Side-chain replacements in a minibinder against a Syntrophotalea archease domain

A phenylalanine on one strand of the target offered an aromatic surface amid a site rich in charged side chains. The target was an archease domain-containing protein from Syntrophotalea, and the binder was an 89-residue miniprotein. All structures and binding effects described here were computed, and none was measured.

Target sequence: MGGKQKVRSLASATSEPAKRKGGNAAFRLLEHTADMGIEARASSCEELFVQAARGMLAVLAGQADSTAPPKKITLEVRAGDVEELLVVWLNELLYLIQSKGLWPRDIVLSGMQPDLLEARLTVAPLAGVPQREIKAVTYHHLLVSCFHGLWRGRVYLDL

Starting binder sequence: MEFEEAKEMLKERAKKELDKQNIEIEDDLLDQITDEILKSPSLTGNGEPINYFDYIKKVGGSDSEEAEKKVVRIIVSIVGDLLEEERNQ

Predicted starting complex, target first:
């Protein structure tokens, strides 16, 4: 029956966090709606932003040219708050991929503040054309939060 | 605006959103979530690591309204995650 769904306990979310087994960083794609979304979780903001980026890369489904030597670049991204920072971050990566033809192989973030991040990327030329094109990373249903040490993010893509 | 007044307003707004999604939550539990979120660090870029309640009170106007909307979205998201945990067991 499609009756009301009830939440009864927050023991794992409202008590002081116990150490969790295994890695906590992950993403999933929200394909069963009209929009394409990325939902990510992680134990730090840096890891959350990396997982969101991995989600976008999975949507594009591109490949690095394995015959080209990789190179390292640094990006500095600024915004007004952490939610805007996520959108600007992903759009900067999208620009690198779709306008500069560079596929990120490794992503390391540092210096994270709500309005600023530094990314060190290992990139290589894009091999061929990615399976999908993304027009923009949008502000639709945008969310970044941290509760009891768990970071959550949700962002939607205009395809 | 006092902390308890802000908490009750934001809790009521979150409850309205949860009702739209046919999600039921006990008042004490929603109260606890709302209380904890308001006391948690805000994620603003203004260089001050203040909690959401103090940020809302400090900035006022449209910035305050945006922060209130963020708090409601966060509360609803947390409740949704808990429902997902129960569904996956």
């Amino acid at each position: 029956m499609g009756g009301k769904q009830k939440v009864r306990s927050l023991a794992s979310a409202t008590s002081e966090p116990a150490k969790r087994k295994g890695g906590n960083a992950a993403f999933r794609l929200l394909e069963h709606t009209a929009d394409m979304g990325i939902e990510a979780r992680a134990s730090s903001c840096e890891e959350l932003f990396v997982q969101a980026a991995r989600g976008m890369l999975a949507v594009l489904a591109g490949q690095a040219d394995s015959t080209a030597p990789p190179k390292k670049i640094t990006l500095e991204v600024r915004a007004g708050d952490v939610e805007e920072l996520l959108v600007v971050w992903l759009n900067e990566l999208l620009y690198l991929i779709q306008s500069k033809g560079l596929w990120p192989r490794d992503i390391v973030l540092s210096g994270m503040q709500p309005d600023l991040l530094e990314a060190r990327l290992t990139v290589a030329p894009l091999a061929g054309v990615p399976q999908r094109e993304i027009k923009a990373v949008t502000y639709h249903h945008l969310l970044v939060s941290c509760f009891h040490g768990l970071w959550r993010g949700r962002v939607y893509l205009d395809l | 605006m006092e902390f308890e007044e802000a908490k009750e307003m934001l809790k009521e707004r979150a409850k309205k959103e949860l009702d739209k999604q046919n999600i039921e939550i006990e008042d004490d539990l929603l109260d606890q979530i709302t209380d904890e979120i308001l006391k948690s660090p805000s994620l603003t870029g203004n260089g001050e690591p203040i909690n959401y309640f103090d940020y809302i009170k400090k900035v006022g106007g449209s910035d305050s309204e945006e922060a209130e909307k963020k708090v409601v979205r966060i509360i609803v998201s947390i409740v949704g995650d808990l429902l997902e945990e129960e569904r996956n067991q």

In the starting model, the binder's first strand paired with target Q5 and V7, its second helix met that phenylalanine, F147, and its second strand ran beside target G80 and V82. Its fourth helix formed salt bridges with target D81, E83 and R152. Each candidate carried replacements in the binder and was compared with the baseline, the best design up to that point.

The first candidate combined I to Y at position 23, K to Y at position 70 and R to K at position 73, and was predicted to bind far worse than the baseline. It could not be placed reliably on the target. Binder I23 had made little contact, whereas K70 and R73 in the fourth helix had paired with target D81 and E83. Losing a positive charge beside these acids may have contributed.

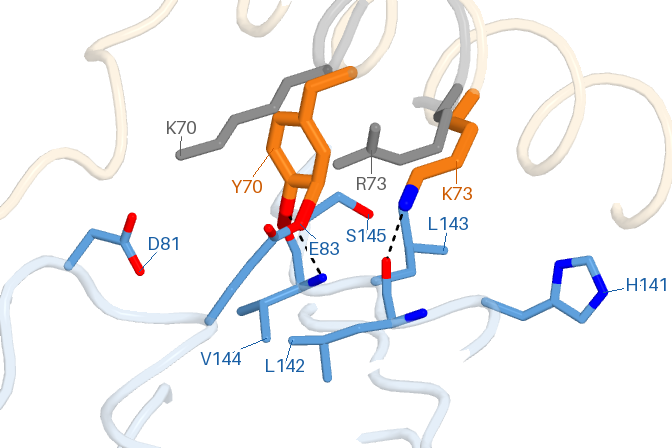
K to Y at position 70 and R to K at position 73 near target D81 and E83, with old side chains gray, new ones orange and target residues blue. These views use one predicted model apiece and draw its polar contacts as dashes; the text follows the consensus of the predictions, so the two can differ.

With L to N at position 43 and E to W at position 84, the modelled interaction was weakened. Binder L43, in the second strand, had bonded to the backbone of target V82 and nestled against target V82, S145 and W151, but the polar asparagine held no lasting contact. The new tryptophan lay against target R28 and R41, while binder G45 lost its backbone bond to target G80.

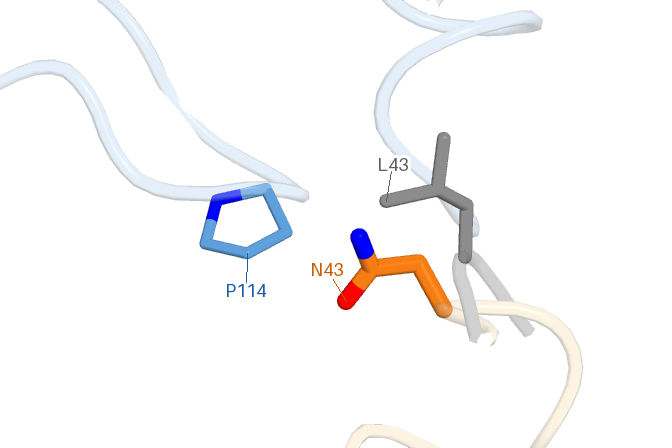
L to N at position 43 near target P114, with the old binder superimposed on the new pose.

After I to A at position 23, E to D at position 26 and L to Y at position 43, predicted binding moved sharply upward. The binder shifted, bringing Y43 against target D81, and binder S42 took over the backbone bond to target V82. In a binder loop, D26 gained a backbone bond to target V7, while A23 remained peripheral. Binder I33 moved from target L10 to F147. The new seating plausibly explained the gain, although no single replacement could be credited, and all three entered the baseline.

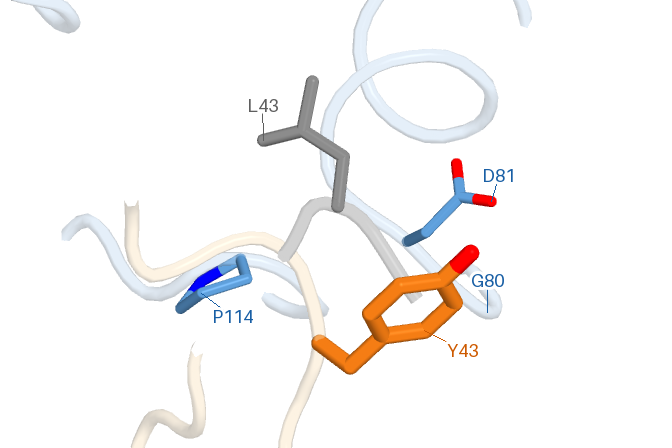
L to Y at position 43 near target G80, D81 and P114, with the old binder superimposed on the new pose.

Next to this baseline, a candidate with E to D at position 36, S to N at position 42 and S to F at position 77 was expected to bind far worse. The shorter binder D36 still met target F147 and H148 but lost the bond to the latter's backbone, whereas N42 kept its backbone pairing. In the fourth helix, F77 lay against target L143 and R152 but gave up serine's hydrogen bond to target R154. Added bulk apparently did not repay the lost polar contacts.

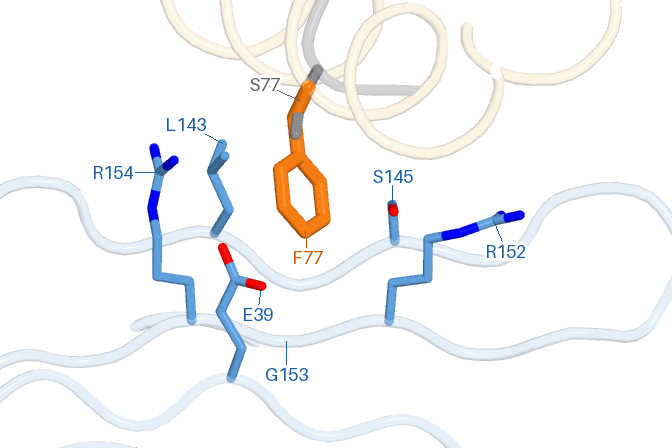
S to F at position 77 beside target L143, R152 and R154.

With I to V at position 25, I to V at position 33 and E to L at position 84, the computed interaction was greatly weakened. Binder V25 lost hold of target V7, V33 only grazed target F147, and the uncharged L84 could not keep the salt bridge to target R28. The pose also shifted, breaking the backbone bond between binder S42 and target V82.

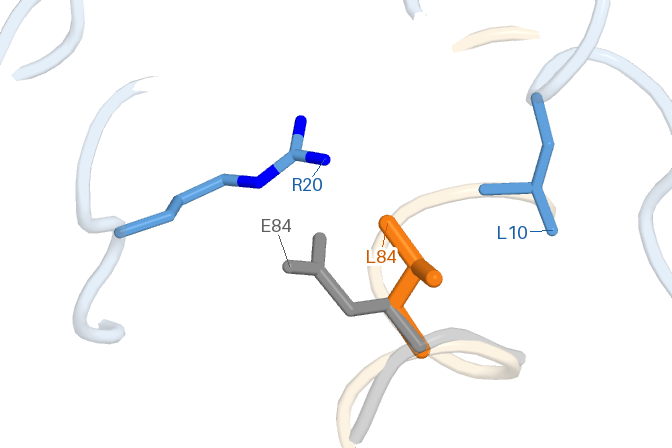
E to L at position 84 with target L10 and R20, the old binder superimposed on the new pose.

Modelled binding fell steeply after E to G at position 36 and I to L at position 74. No dependable arrangement of the complex emerged. Binder E36 had engaged target F147 and H148, and I74 had rested on target L143. Glycine removes the side chain and tends to destabilize helices, which offered one possible explanation.

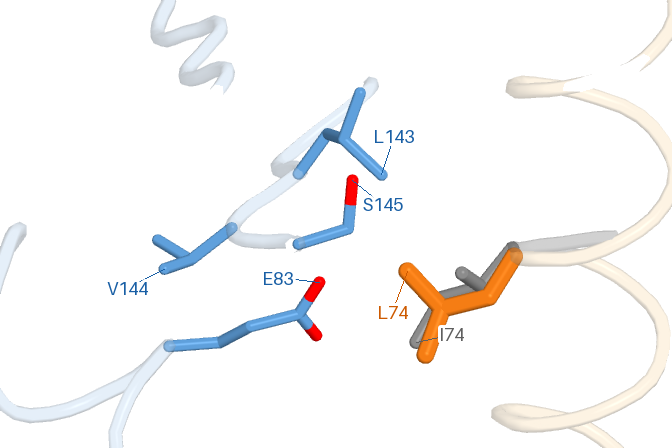
I to L at position 74 near target E83 and L143, with the candidate overlaid on the earlier pose.

The candidate carrying P to K at position 49 and D to E at position 81 was predicted to bind much less well than the baseline. In the binder's third strand, lysine lost proline's contact with target P114. The longer binder E81 kept the salt bridge to target R152 but not that to R154, and a shift in pose separated binder S42 and Y43 from their former partners.

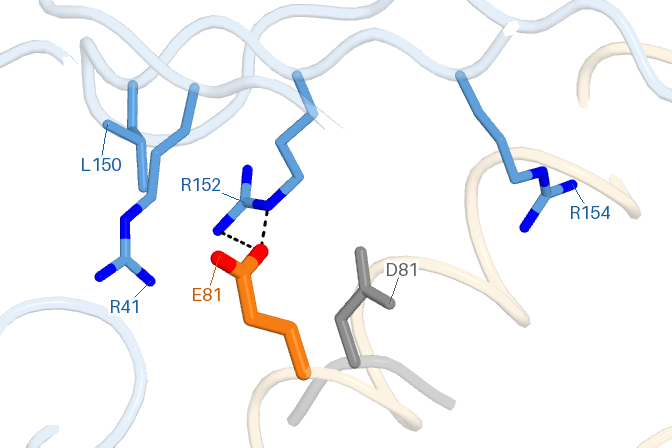
D to E at position 81 beside target R152 and R154.

With I to T at position 33, K to Q at position 70 and L to I at position 83, the predicted interaction was severely weakened. The binder's placement became uncertain, leaving only the old contacts as a guide. Threonine put a polar group where binder I33 had met target F147, and glutamine removed the charge facing target D81. Binder L83 had lain along target Q5, K6 and V7.

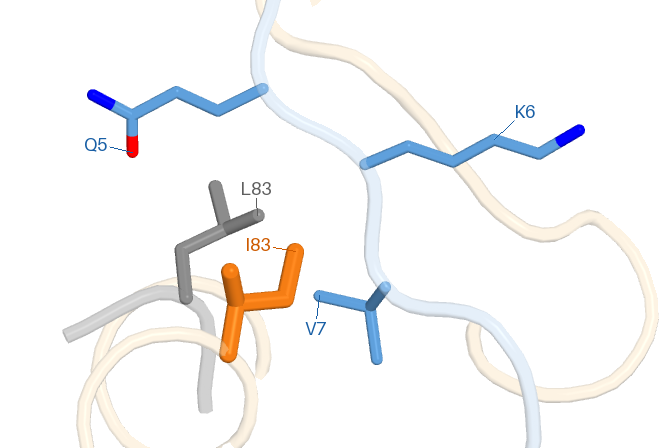
L to I at position 83 near target Q5, K6 and V7, with the candidate overlaid on the earlier pose.

After D to L at position 81 and L to I at position 83, computed binding rose steeply. Binder D81 had formed salt bridges with target R152 and R154 but sat close to the like charge of target E39. Leucine surrendered those bridges and still lay against R152, while binder I83 kept the partners of L83. Elsewhere, binder L29, I74 and I78 gained contact with target F147, E83 and S145, respectively. Reduced repulsion and closer packing were plausible causes, though neither replacement was tested alone. Both were carried forward.

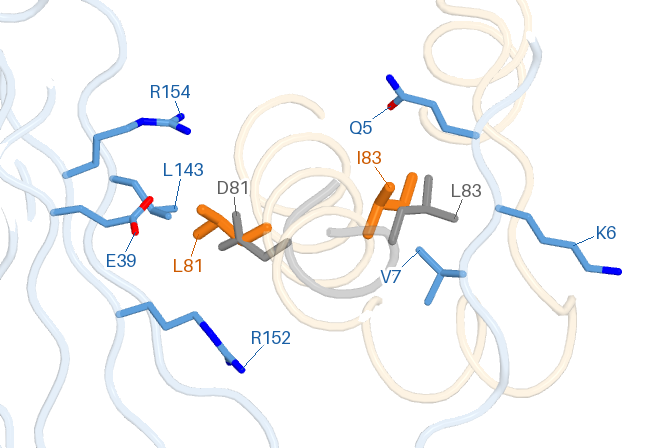
D to L at position 81 and L to I at position 83, with target Q5, V7, E39, R152 and R154.

Against the new baseline, E to Y at position 36, Y to N at position 43 and R to P at position 87 gave far worse predicted binding. The model settled on no trustworthy complex. The replacements altered the binder's partners for target F147, H148 and D81, and although binder R87 had scarcely reached target Q5, proline may have disturbed the end of the fourth helix.

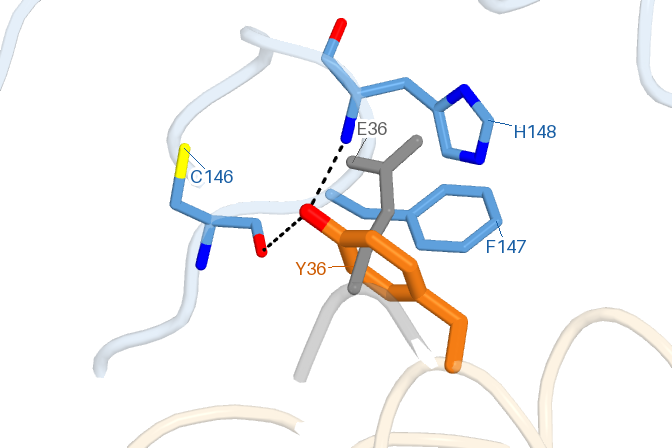
E to Y at position 36 beside target C146, F147 and H148.

With T to E at position 44 and I to L at position 83, the modelled interaction was much weakened, and no reliable pose was found. Binder T44 had hydrogen-bonded to target D115, so glutamate may have set one acid against another. Leucine at position 83 had been compatible with earlier poses, which pointed tentatively to position 44.

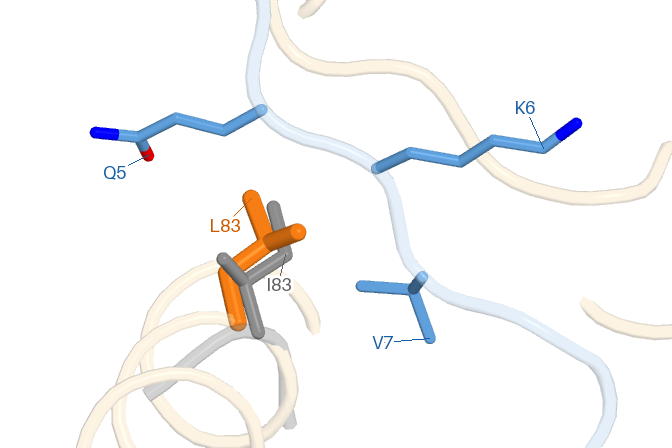
I to L at position 83 near target Q5, K6 and V7, with the candidate overlaid on the earlier pose.

Predicted binding moved downward after A to R at position 23 and R to H at position 87. Binder R23 gained a hydrogen bond and packing with target Q5, and H87 stayed marginal. These local contacts did not explain the decline, although binder I78 and L82 lost their packing against target S145 and F147, respectively.

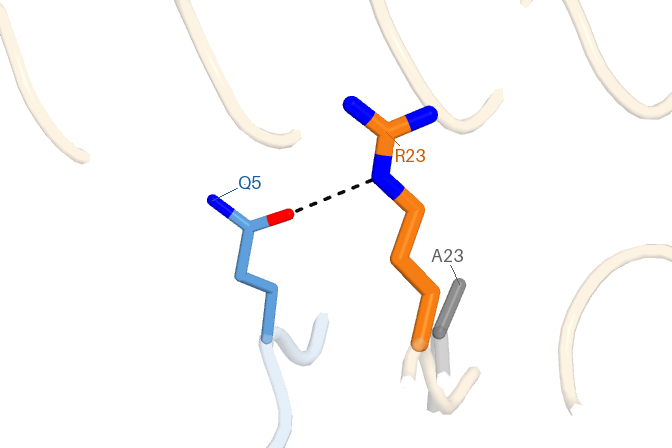
A to R at position 23 beside target Q5.

A candidate with I to V at position 33 and R to K at position 73 was expected to bind about as well as the baseline, which was retained. Binder V33 still rested on target F147, but K73 lost arginine's salt bridge to target E83 and its bond to the backbone of target L142. Those contacts thus seemed dispensable here, hinting that the earlier losses involving these replacements owed more to the accompanying changes.

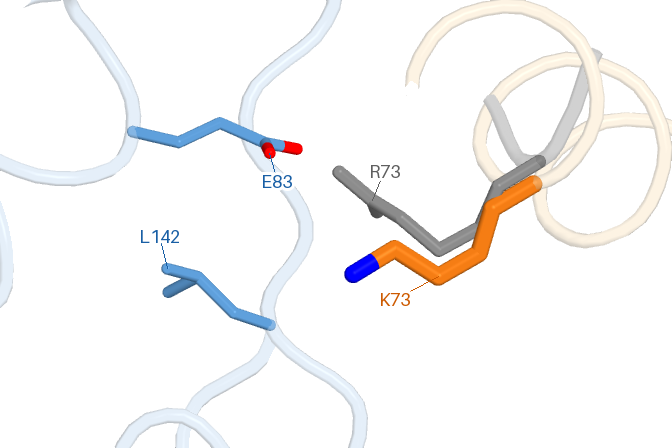
R to K at position 73 beside target E83 and L142.

With N to I at position 22, E to I at position 36 and Y to R at position 43, the computed interaction was greatly weakened. The complex was too uncertain to reveal new contacts. Binder N22 had paired with target Q5 through its backbone, E36 had bonded to target H148, and Y43 had leaned on target D81. An isoleucine side chain at position 36 could not supply glutamate's hydrogen bond, which may have mattered.

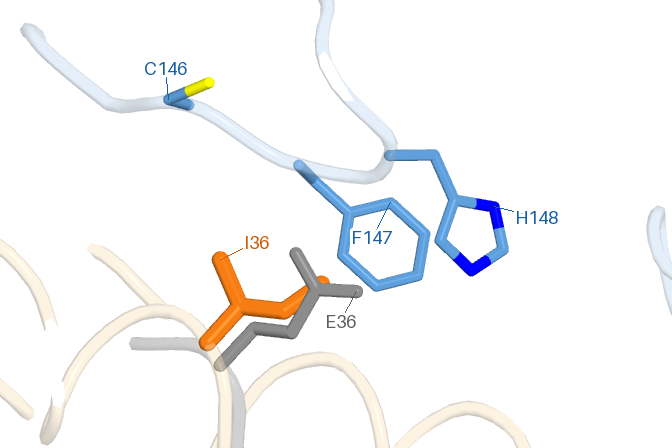
E to I at position 36 near target F147 and H148, with the candidate overlaid on the earlier pose.

After Q to I at position 32, I to K at position 74 and I to S at position 83, modelled binding dropped far below the baseline. Binder I32 stayed on target F147 but lost the hydrogen bond to target H148, and the small, polar S83 let go of target Q5, K6 and V7. Binder K74 formed a salt bridge with target E83 while R73 lost its own, suggesting that the added charge merely displaced an existing partner.

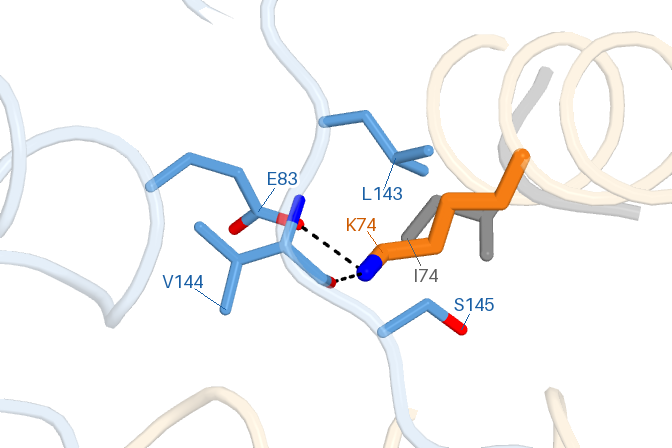
I to K at position 74 beside target E83, L143 and V144.

The best design overall therefore carried I to A at position 23, E to D at position 26, L to Y at position 43, D to L at position 81 and L to I at position 83. It was predicted to bind far better than the starting design, with a confidently modelled interface.

Final binder sequence: MEFEEAKEMLKERAKKELDKQNAEIDDDLLDQITDEILKSPSYTGNGEPINYFDYIKKVGGSDSEEAEKKVVRIIVSIVGLLIEEERNQ

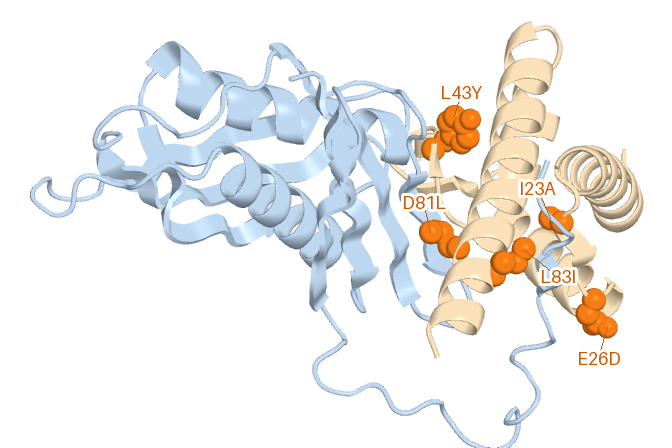
The final complex, with the target pale blue, the binder pale orange and side chains that differ from the start as orange spheres.

Although the replacements were always tested in groups, the predictions favored a binder that surrounded target F147 with L29, L82 and isoleucine or valine at position 33, while Q32 and E36 hydrogen-bonded to target H148. They favored backbone pairing from binder E24 and S42 to target Q5, V7 and V82, with tyrosine at position 43 and threonine at position 44 facing target D81 and D115. In the fourth helix, they favored aliphatic side chains at positions 74, 81 and 83, a small hydrogen-bonding residue at position 77, and K70 and E84 opposite target D81 and R28. They disfavored candidates that replaced binder E36, removed the charge at position 70 or 84, put an acid at position 44 or 81, or exchanged the helix's nonpolar contacts for polar ones.